# Reading a minibinder's interface with an amidase

The target is an amidase from Alphaproteobacteria, or possibly one domain of it. The site runs along a helical stretch rich in aromatic side chains and continues onto charged loops and nearby strands. The binder is a 63-residue miniprotein with two helices facing it. Every structure and binding effect described here is a computed prediction, with no measurement behind it.

Target sequence: MLALIVVGGLAWVWTPARRYAQTGASYGARVACSCRYLGGRSLGDCRKDMEGAVAWVSLSEDPAARSVTASYPLLARQTATYREGWGCQLEPWSGPR

Starting binder: QHFFHHLQNQMLQEMFEEMIPEMERIIEKADEKDRDAPNAKEARRQRKQALRDAKEQMKEMLQ

Co-folded model of the target and the binder:
Amino acid sequence: MLALIVVGGLAWVWTPARRYAQTGASYGARVACSCRYLGGRSLGDCRKDMEGAVAWVSLSEDPAARSVTASYPLLARQTATYREGWGCQLEPWSGPR
Amino acid sequence: QHFFHHLQNQMLQEMFEEMIPEMERIIEKADEKDRDAPNAKEARRQRKQALRDAKEQMKEMLQ
């Protein structure tokens, strides 16, 4: 009984939760990339700028690509790549189409 | 099924409305830390553009 209630509730909120997470991850990735590669701060310091729902995102970097990936596990993953002259640009989302 | 879609959009709209002030505070905190950086203007511009793009994405998701 409890498991069915949990599954039913998650299914109802799944679409808005994914859209919310996608928005937060996209924003988090771009801000963290700008902080790291334009601001020159470590990713750990960049994480301290995050607040609210964005603070829950997992941040990782690929220094060779100059990119930052922000992830809400199971919900969203977005990567922003620093490009000289263009700043931090999102890579295309590879989730469901 | 338009009733269920409308209810989900109302919930998402409320969640987005709470997220926007958080995003603005993130910009303000980052602007304070970058105030003396040589590329502070570019970093601020990128953060503002990210917020603008997020708001447009929110509109598209809400229709």

Each trial makes its swaps in the binder, beginning from the running best, and is judged against that design.

## The first helix and the target's aromatic face

Q: Binder M19 lies against target Y20 and G24. What does M19→K do?

A: The variant is expected to be a weaker binder. Lysine keeps target Y20 and trades G24 for A53, while binder I26 loses target Y27 and D49. A charge probably sits poorly on this largely nonpolar surface.

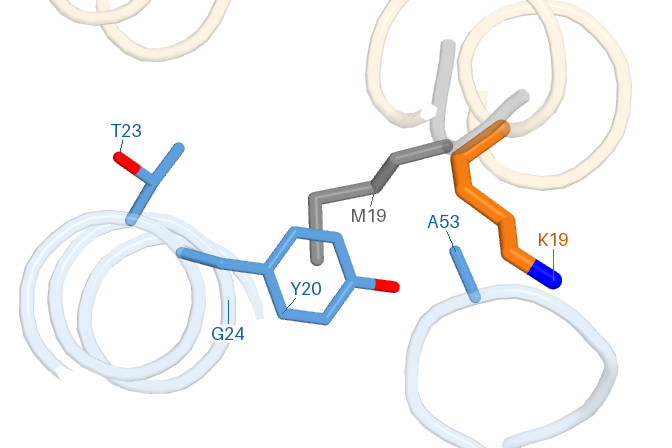
M19→K near target Y20, T23, G24 and A53, with the old side chain gray, the new one orange and target residues blue. Only one of the repeated predictions is pictured each time, with dashes for its possible hydrogen bonds; only those that persist from model to model count as bonds in the text.

Q: Binder E22 touches target G52 and hydrogen-bonds to the A53 backbone, while binder A54 grazes target T23. How does E22→K/A54→T fare?

A: The pair is predicted to be harmless, with no gain to carry forward. Lysine meets target E51 and G52, and threonine reaches target Y27. These contacts may offset the loss of the backbone bond and of binder R25's salt bridge to target E51.

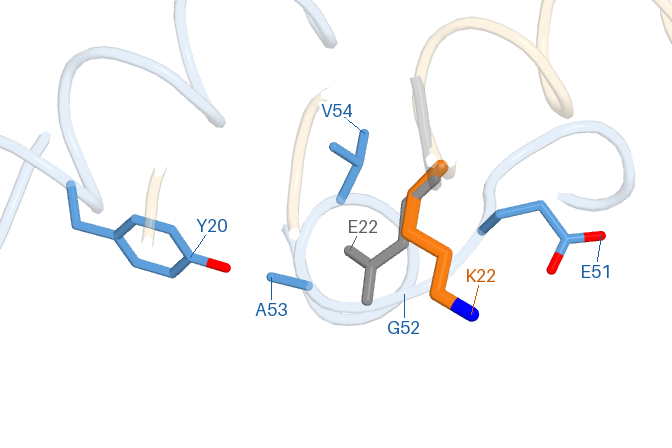
E22→K beside target E51, G52 and A53.

Q: What if binder M19, on target Y20 and G24, undergoes M19→L?

A: Predicted binding stays about level, so methionine remains. Leucine holds target Y20 without G24. Since lysine also lost G24, the difference between them probably lies in keeping the side chain nonpolar.

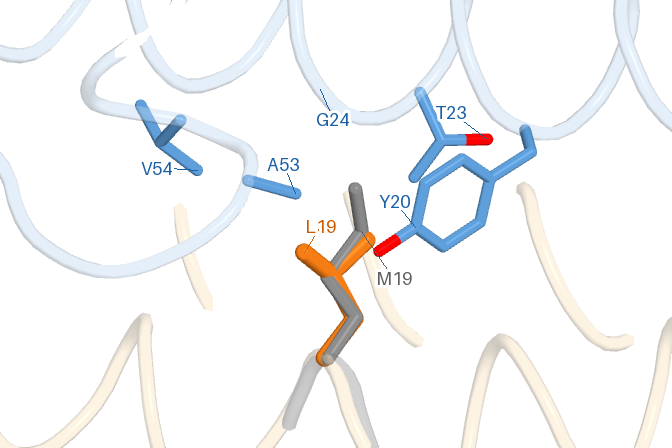
M19→L near target Y20, T23 and G24.

Q: Binder I26 nestles among target Y27, D49, M50, E51 and V54. What comes of I26→M?

A: This swap is computed to be neutral and is not kept. Methionine exchanges target D49 for V31 and retains the other partners, suggesting that a flexible nonpolar chain can fill the same space.

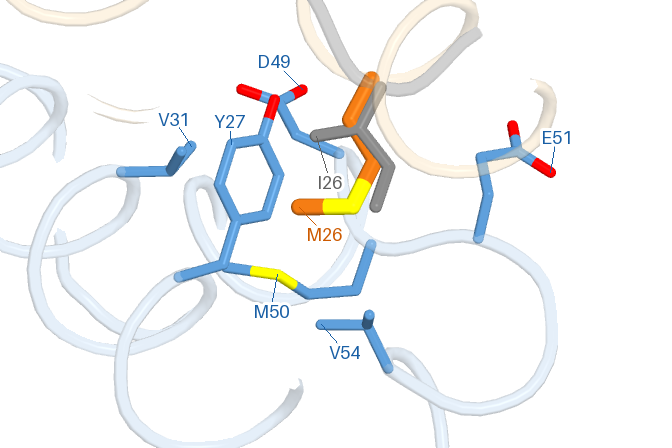
I26→M among target Y27, V31, D49, M50, E51 and V54.

## Contacts along both helices

Q: Binder F4 rests on target W12, and binder D34 forms a salt bridge with target R41. What follows from F4→W/D34→F?

A: Together they are computed to be unfavorable. Tryptophan still meets target W12, and phenylalanine lies against target C35, G39 and R41. Giving up the salt bridge is a plausible cost, though neither swap is tested alone.

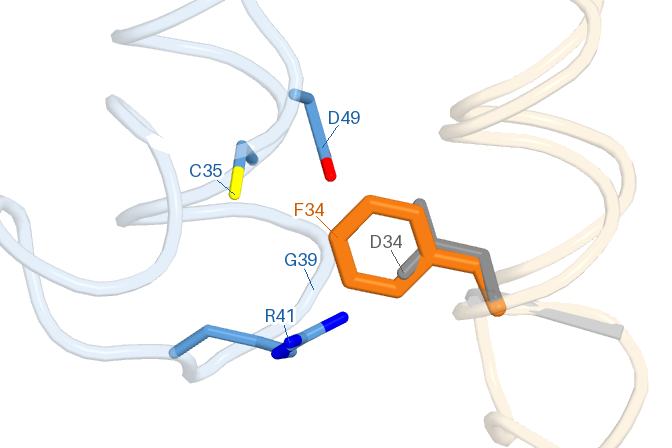
D34→F near target C35, G39 and R41.

Q: Binder I26 sits between target Y27 and the D49–V54 stretch, and binder D53 pairs with target R30. How does I26→E/D53→E compare?

A: A weaker binder is expected. Binder E53 preserves the salt bridge, while binder E26 hydrogen-bonds to target Y27 but loses V54. The likelier culprit is the new negative charge beside target D49 and E51.

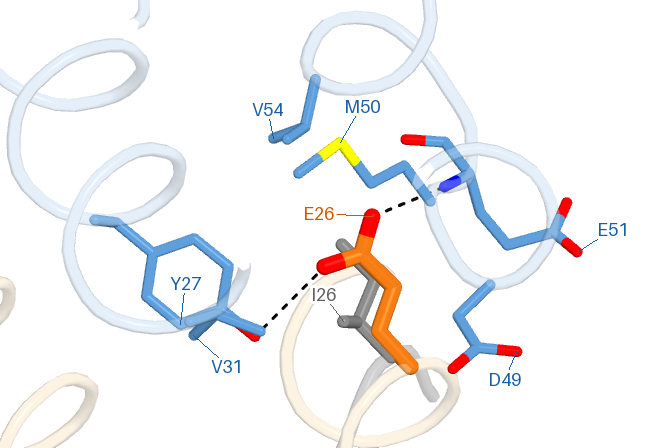
I26→E among target Y27, D49, M50, E51 and V54.

Q: Binder M11 touches target V13 and P16. What is the effect of M11→L?

A: It is predicted to be harmless, and the running best stands. Leucine makes no lasting target contact, so methionine's contacts here appear to contribute little.

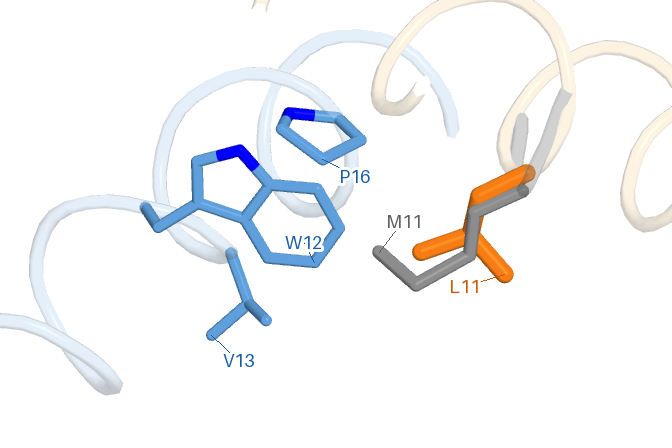
M11→L near target W12, V13 and P16.

Q: Binder K33 forms salt bridges with target D45 and D49 while lying against the like-charged target R41. What happens with K33→I?

A: The swap is predicted to be severely harmful. The variant has no reliable modelled placement on the target, so its contacts cannot be read. Isoleucine cannot pair with either aspartate, and those pairings probably outweigh any repulsion from target R41.

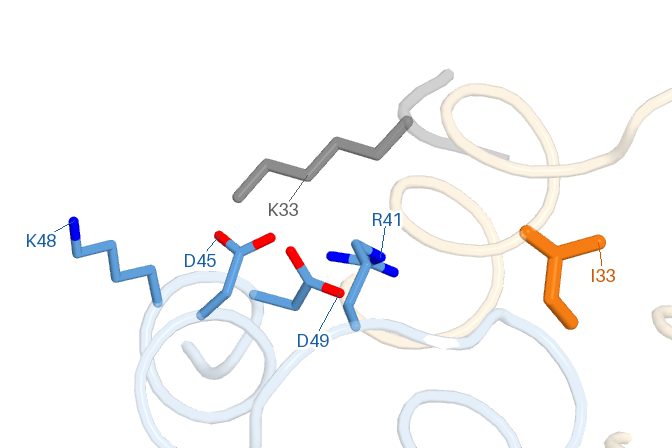
K33→I, overlaid on the earlier design's pose, near target R41, D45, K48 and D49.

Q: Binder D34 is salt-bridged to target R41. Where does D34→E lead?

A: Expected binding is essentially unchanged, and aspartate stays. Glutamate keeps the bridge and also leans on target R41, so either acid seems to have suitable reach.

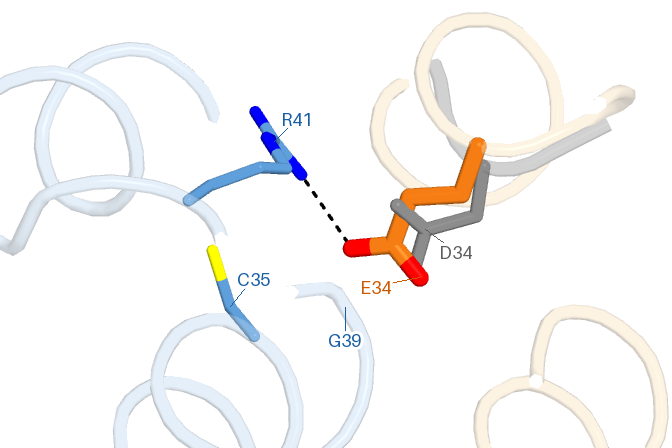
D34→E near target C35, G39 and R41.

Q: Back at binder M11, against target V13 and P16, what does M11→Y do?

A: This too is computed to be neutral and is left behind. Tyrosine, like leucine, finds no consistent target partner, supporting the view that the position is peripheral.

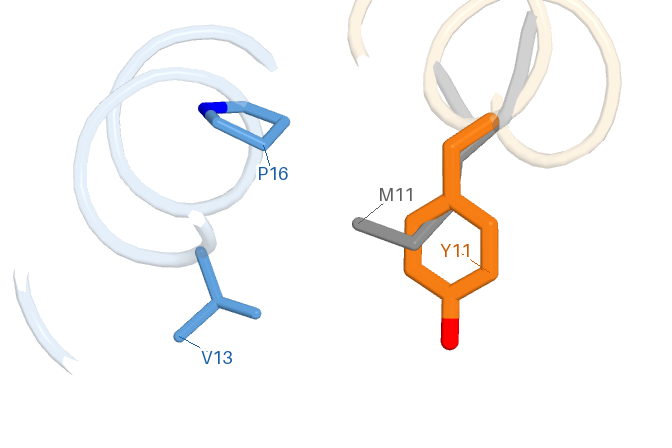
M11→Y near target V13 and P16.

## The target's loops and strands

Q: On the second helix, binder Q46 touches target L38. How does Q46→N fare?

A: The variant is expected to be a stronger binder and becomes the running best. Asparagine keeps target L38, adds G87 and C88, and hydrogen-bonds to the C88 backbone. Binder A43 also gains a backbone hydrogen bond to target S34, and binder I27 meets target Y27. The shorter side chain probably places its amide where the strand can use it, letting the helix settle in.

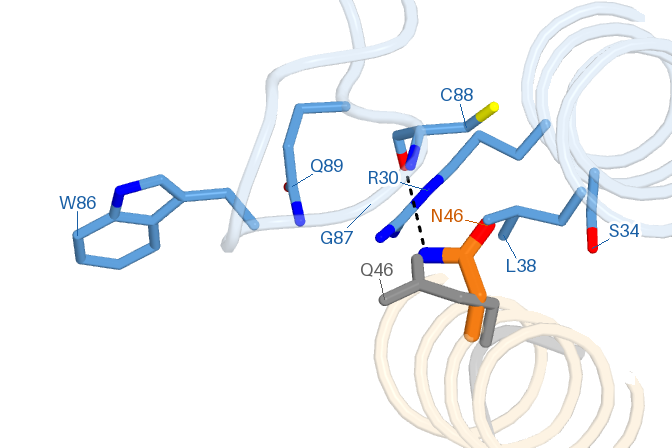
Q46→N near target S34, L38, G87 and C88.

Q: Binder I26 contacts target Y27, D49, M50, E51 and V54. Binder A43 touches target L38 and bonds through its backbone to S34. What about I26→L/A43→S?

A: The combination is computed to be strongly unfavorable. Serine adds a hydrogen bond to target S34, but leucine gains V31 while losing Y27, E51 and V54. Binder R25 also loses its salt bridge to target E51. Leucine's different branching may fit badly where methionine could adapt, although serine could share the blame.

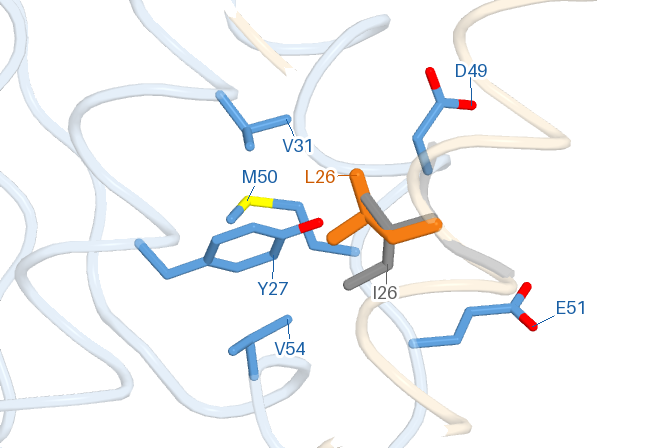
I26→L among target Y27, V31, D49, M50, E51 and V54.

Q: Binder I27 touches target Y27. Binder K29 lies on target D49 and E51, pairing with E51 and hydrogen-bonding to the K48 backbone. What results from I27→R/K29→R?

A: The pair is predicted to be helpful, and both swaps join N46 in the running best. Binder R27 only brushes target Y27. Binder R29 keeps the bridge to target E51 and moves its backbone bond to D49. Arginine's broad charged end may suit this acidic loop, but the gain cannot be assigned to either swap alone.

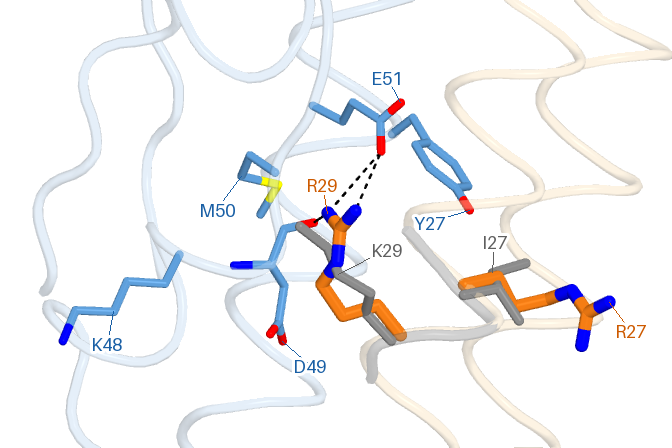
K29→R and I27→R near target Y27, K48, D49 and E51.

## Around target W12, R19 and Y27

Q: Binder Q8 touches target W12 and P16 and hydrogen-bonds to the W12 backbone, while binder R27 skims target Y27. How does Q8→H/R27→E turn out?

A: This design is expected to be a weaker binder. Histidine retains glutamine's contacts and adds another hydrogen bond to target W12. Glutamate packs against target Y27 and hydrogen-bonds to it. These added contacts do not explain the decline.

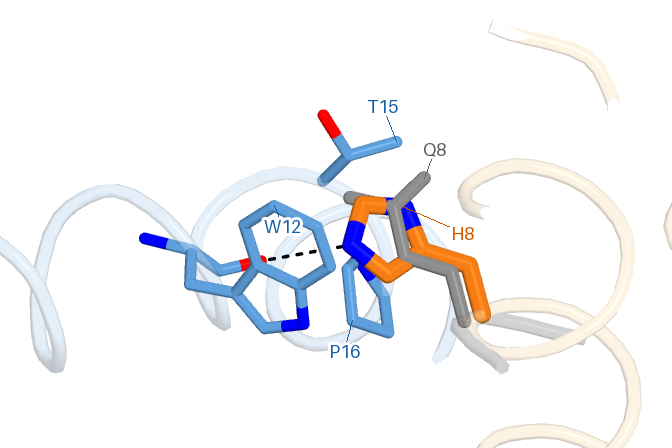
Q8→H near target W12, T15 and P16.

Q: Binder L12 lies across target P16, R19 and Y20. What does L12→T bring?

A: The swap is predicted to be harmful. Threonine hydrogen-bonds to target R19 but loses P16 and Y20, and binder F16 and M19 lose target T23 and G24, respectively. A small polar residue probably leaves this nonpolar patch underfilled.

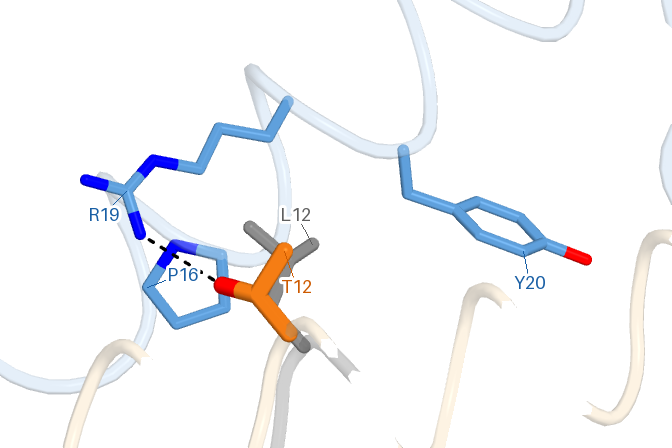
L12→T near target P16, R19 and Y20.

Q: Binder R27 makes only a glancing contact with target Y27. What does R27→E do by itself?

A: It is computed to be unfavorable, although glutamate again touches and hydrogen-bonds to target Y27. Adding negative charge near the target's acidic loop may be responsible. This swap could account for the decline seen with Q8→H, leaving histidine's own effect unresolved.

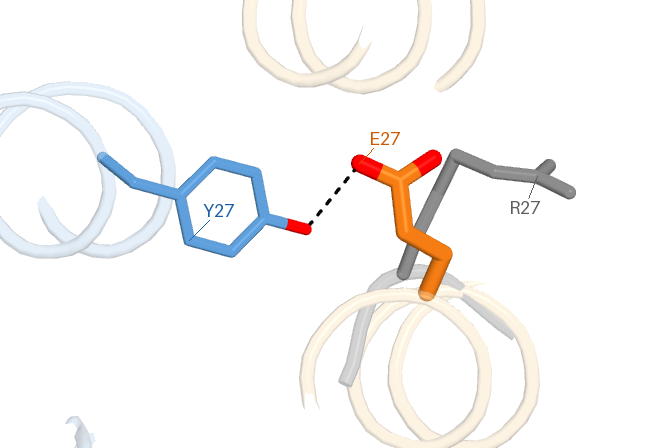
R27→E beside target Y27.

Q: Binder Q8 bonds to the target W12 backbone and touches W12 and P16. Binder M11 now contacts target W12, V13 and P16. What is the outcome of Q8→V/M11→I?

A: The prediction is for a weaker binder. Valine keeps the packing but cannot make the hydrogen bond, and isoleucine has no persistent target contact. Because earlier swaps at binder position 11 shed their contacts harmlessly, the missing bond is the likelier cause, though it is not isolated.

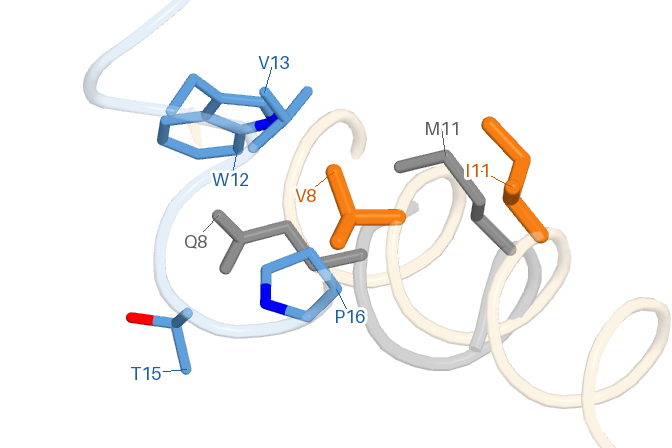
Q8→V and M11→I near target W12, V13, T15 and P16.

## The second helix beside target L38

Q: Binder E42 rests on target L38. Binder R47 touches target V31 and lies near the like-charged R41. How does E42→Y/R47→A compare?

A: These swaps are predicted to be very harmful. Tyrosine keeps target L38 and hydrogen-bonds to the backbone of G85, W86 and G87, while alanine loses contact with the target. Binder A43 loses its bond to target S34, binder N46 its contact with target G87, and binder Q49 its bond to target R30. Either tyrosine's bulk or the missing arginine could be unseating the helix.

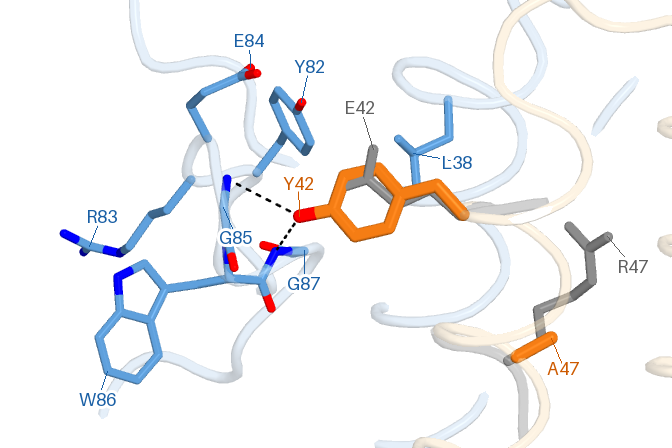
E42→Y and R47→A near target L38, G85, W86 and G87.

## What this target wants from a binder

The best design overall carries I27→R/K29→R/Q46→N. It is expected to be a much stronger binder than the start, and its interface is modelled with confidence.

Final binder: QHFFHHLQNQMLQEMFEEMIPEMERIRERADEKDRDAPNAKEARRNRKQALRDAKEQMKEMLQ

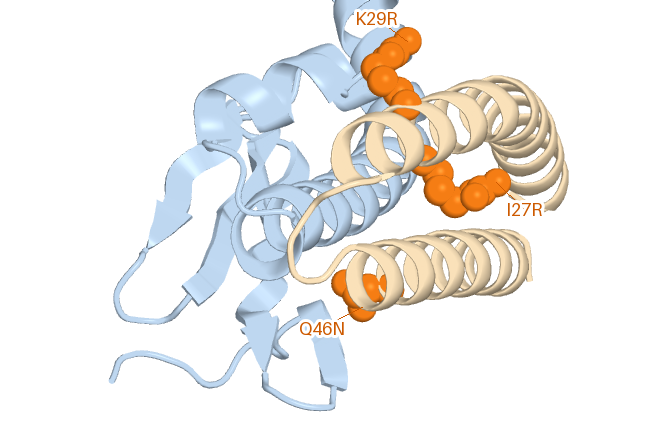
The whole final complex, with the target pale blue, the binder pale orange and side chains that differ from the start as orange spheres.

Along the target's P16–Y27 face, the predictions favor nonpolar side chains: leucine at binder position 12, methionine or leucine at 19, and isoleucine or methionine at 26. Binder M15, F16 and M23 complete this surface but were never varied. Binder position 11 tolerates leucine or tyrosine, while position 8 probably benefits from a hydrogen bond to the target W12 backbone.

Near target D45, D49 and E51, the predictions favor positive charge. Binder K33 has the clearest individual support, and arginines at binder positions 27 and 29 are favored as a pair. Either acid at binder position 34 serves target R41. On the second helix, asparagine at binder position 46 is preferred to glutamine and bonds to the target C88 backbone.

The predictions argue against threonine at binder position 12, lysine at 19, glutamate at 27 and especially isoleucine at 33. Glutamate or leucine at 26, phenylalanine at 34, tyrosine at 42 and alanine at 47 are suspect, but each was tested only alongside another swap. Several variants add hydrogen bonds and are still predicted to bind more weakly, so a new bond should be weighed against the packing and charge pairing around it.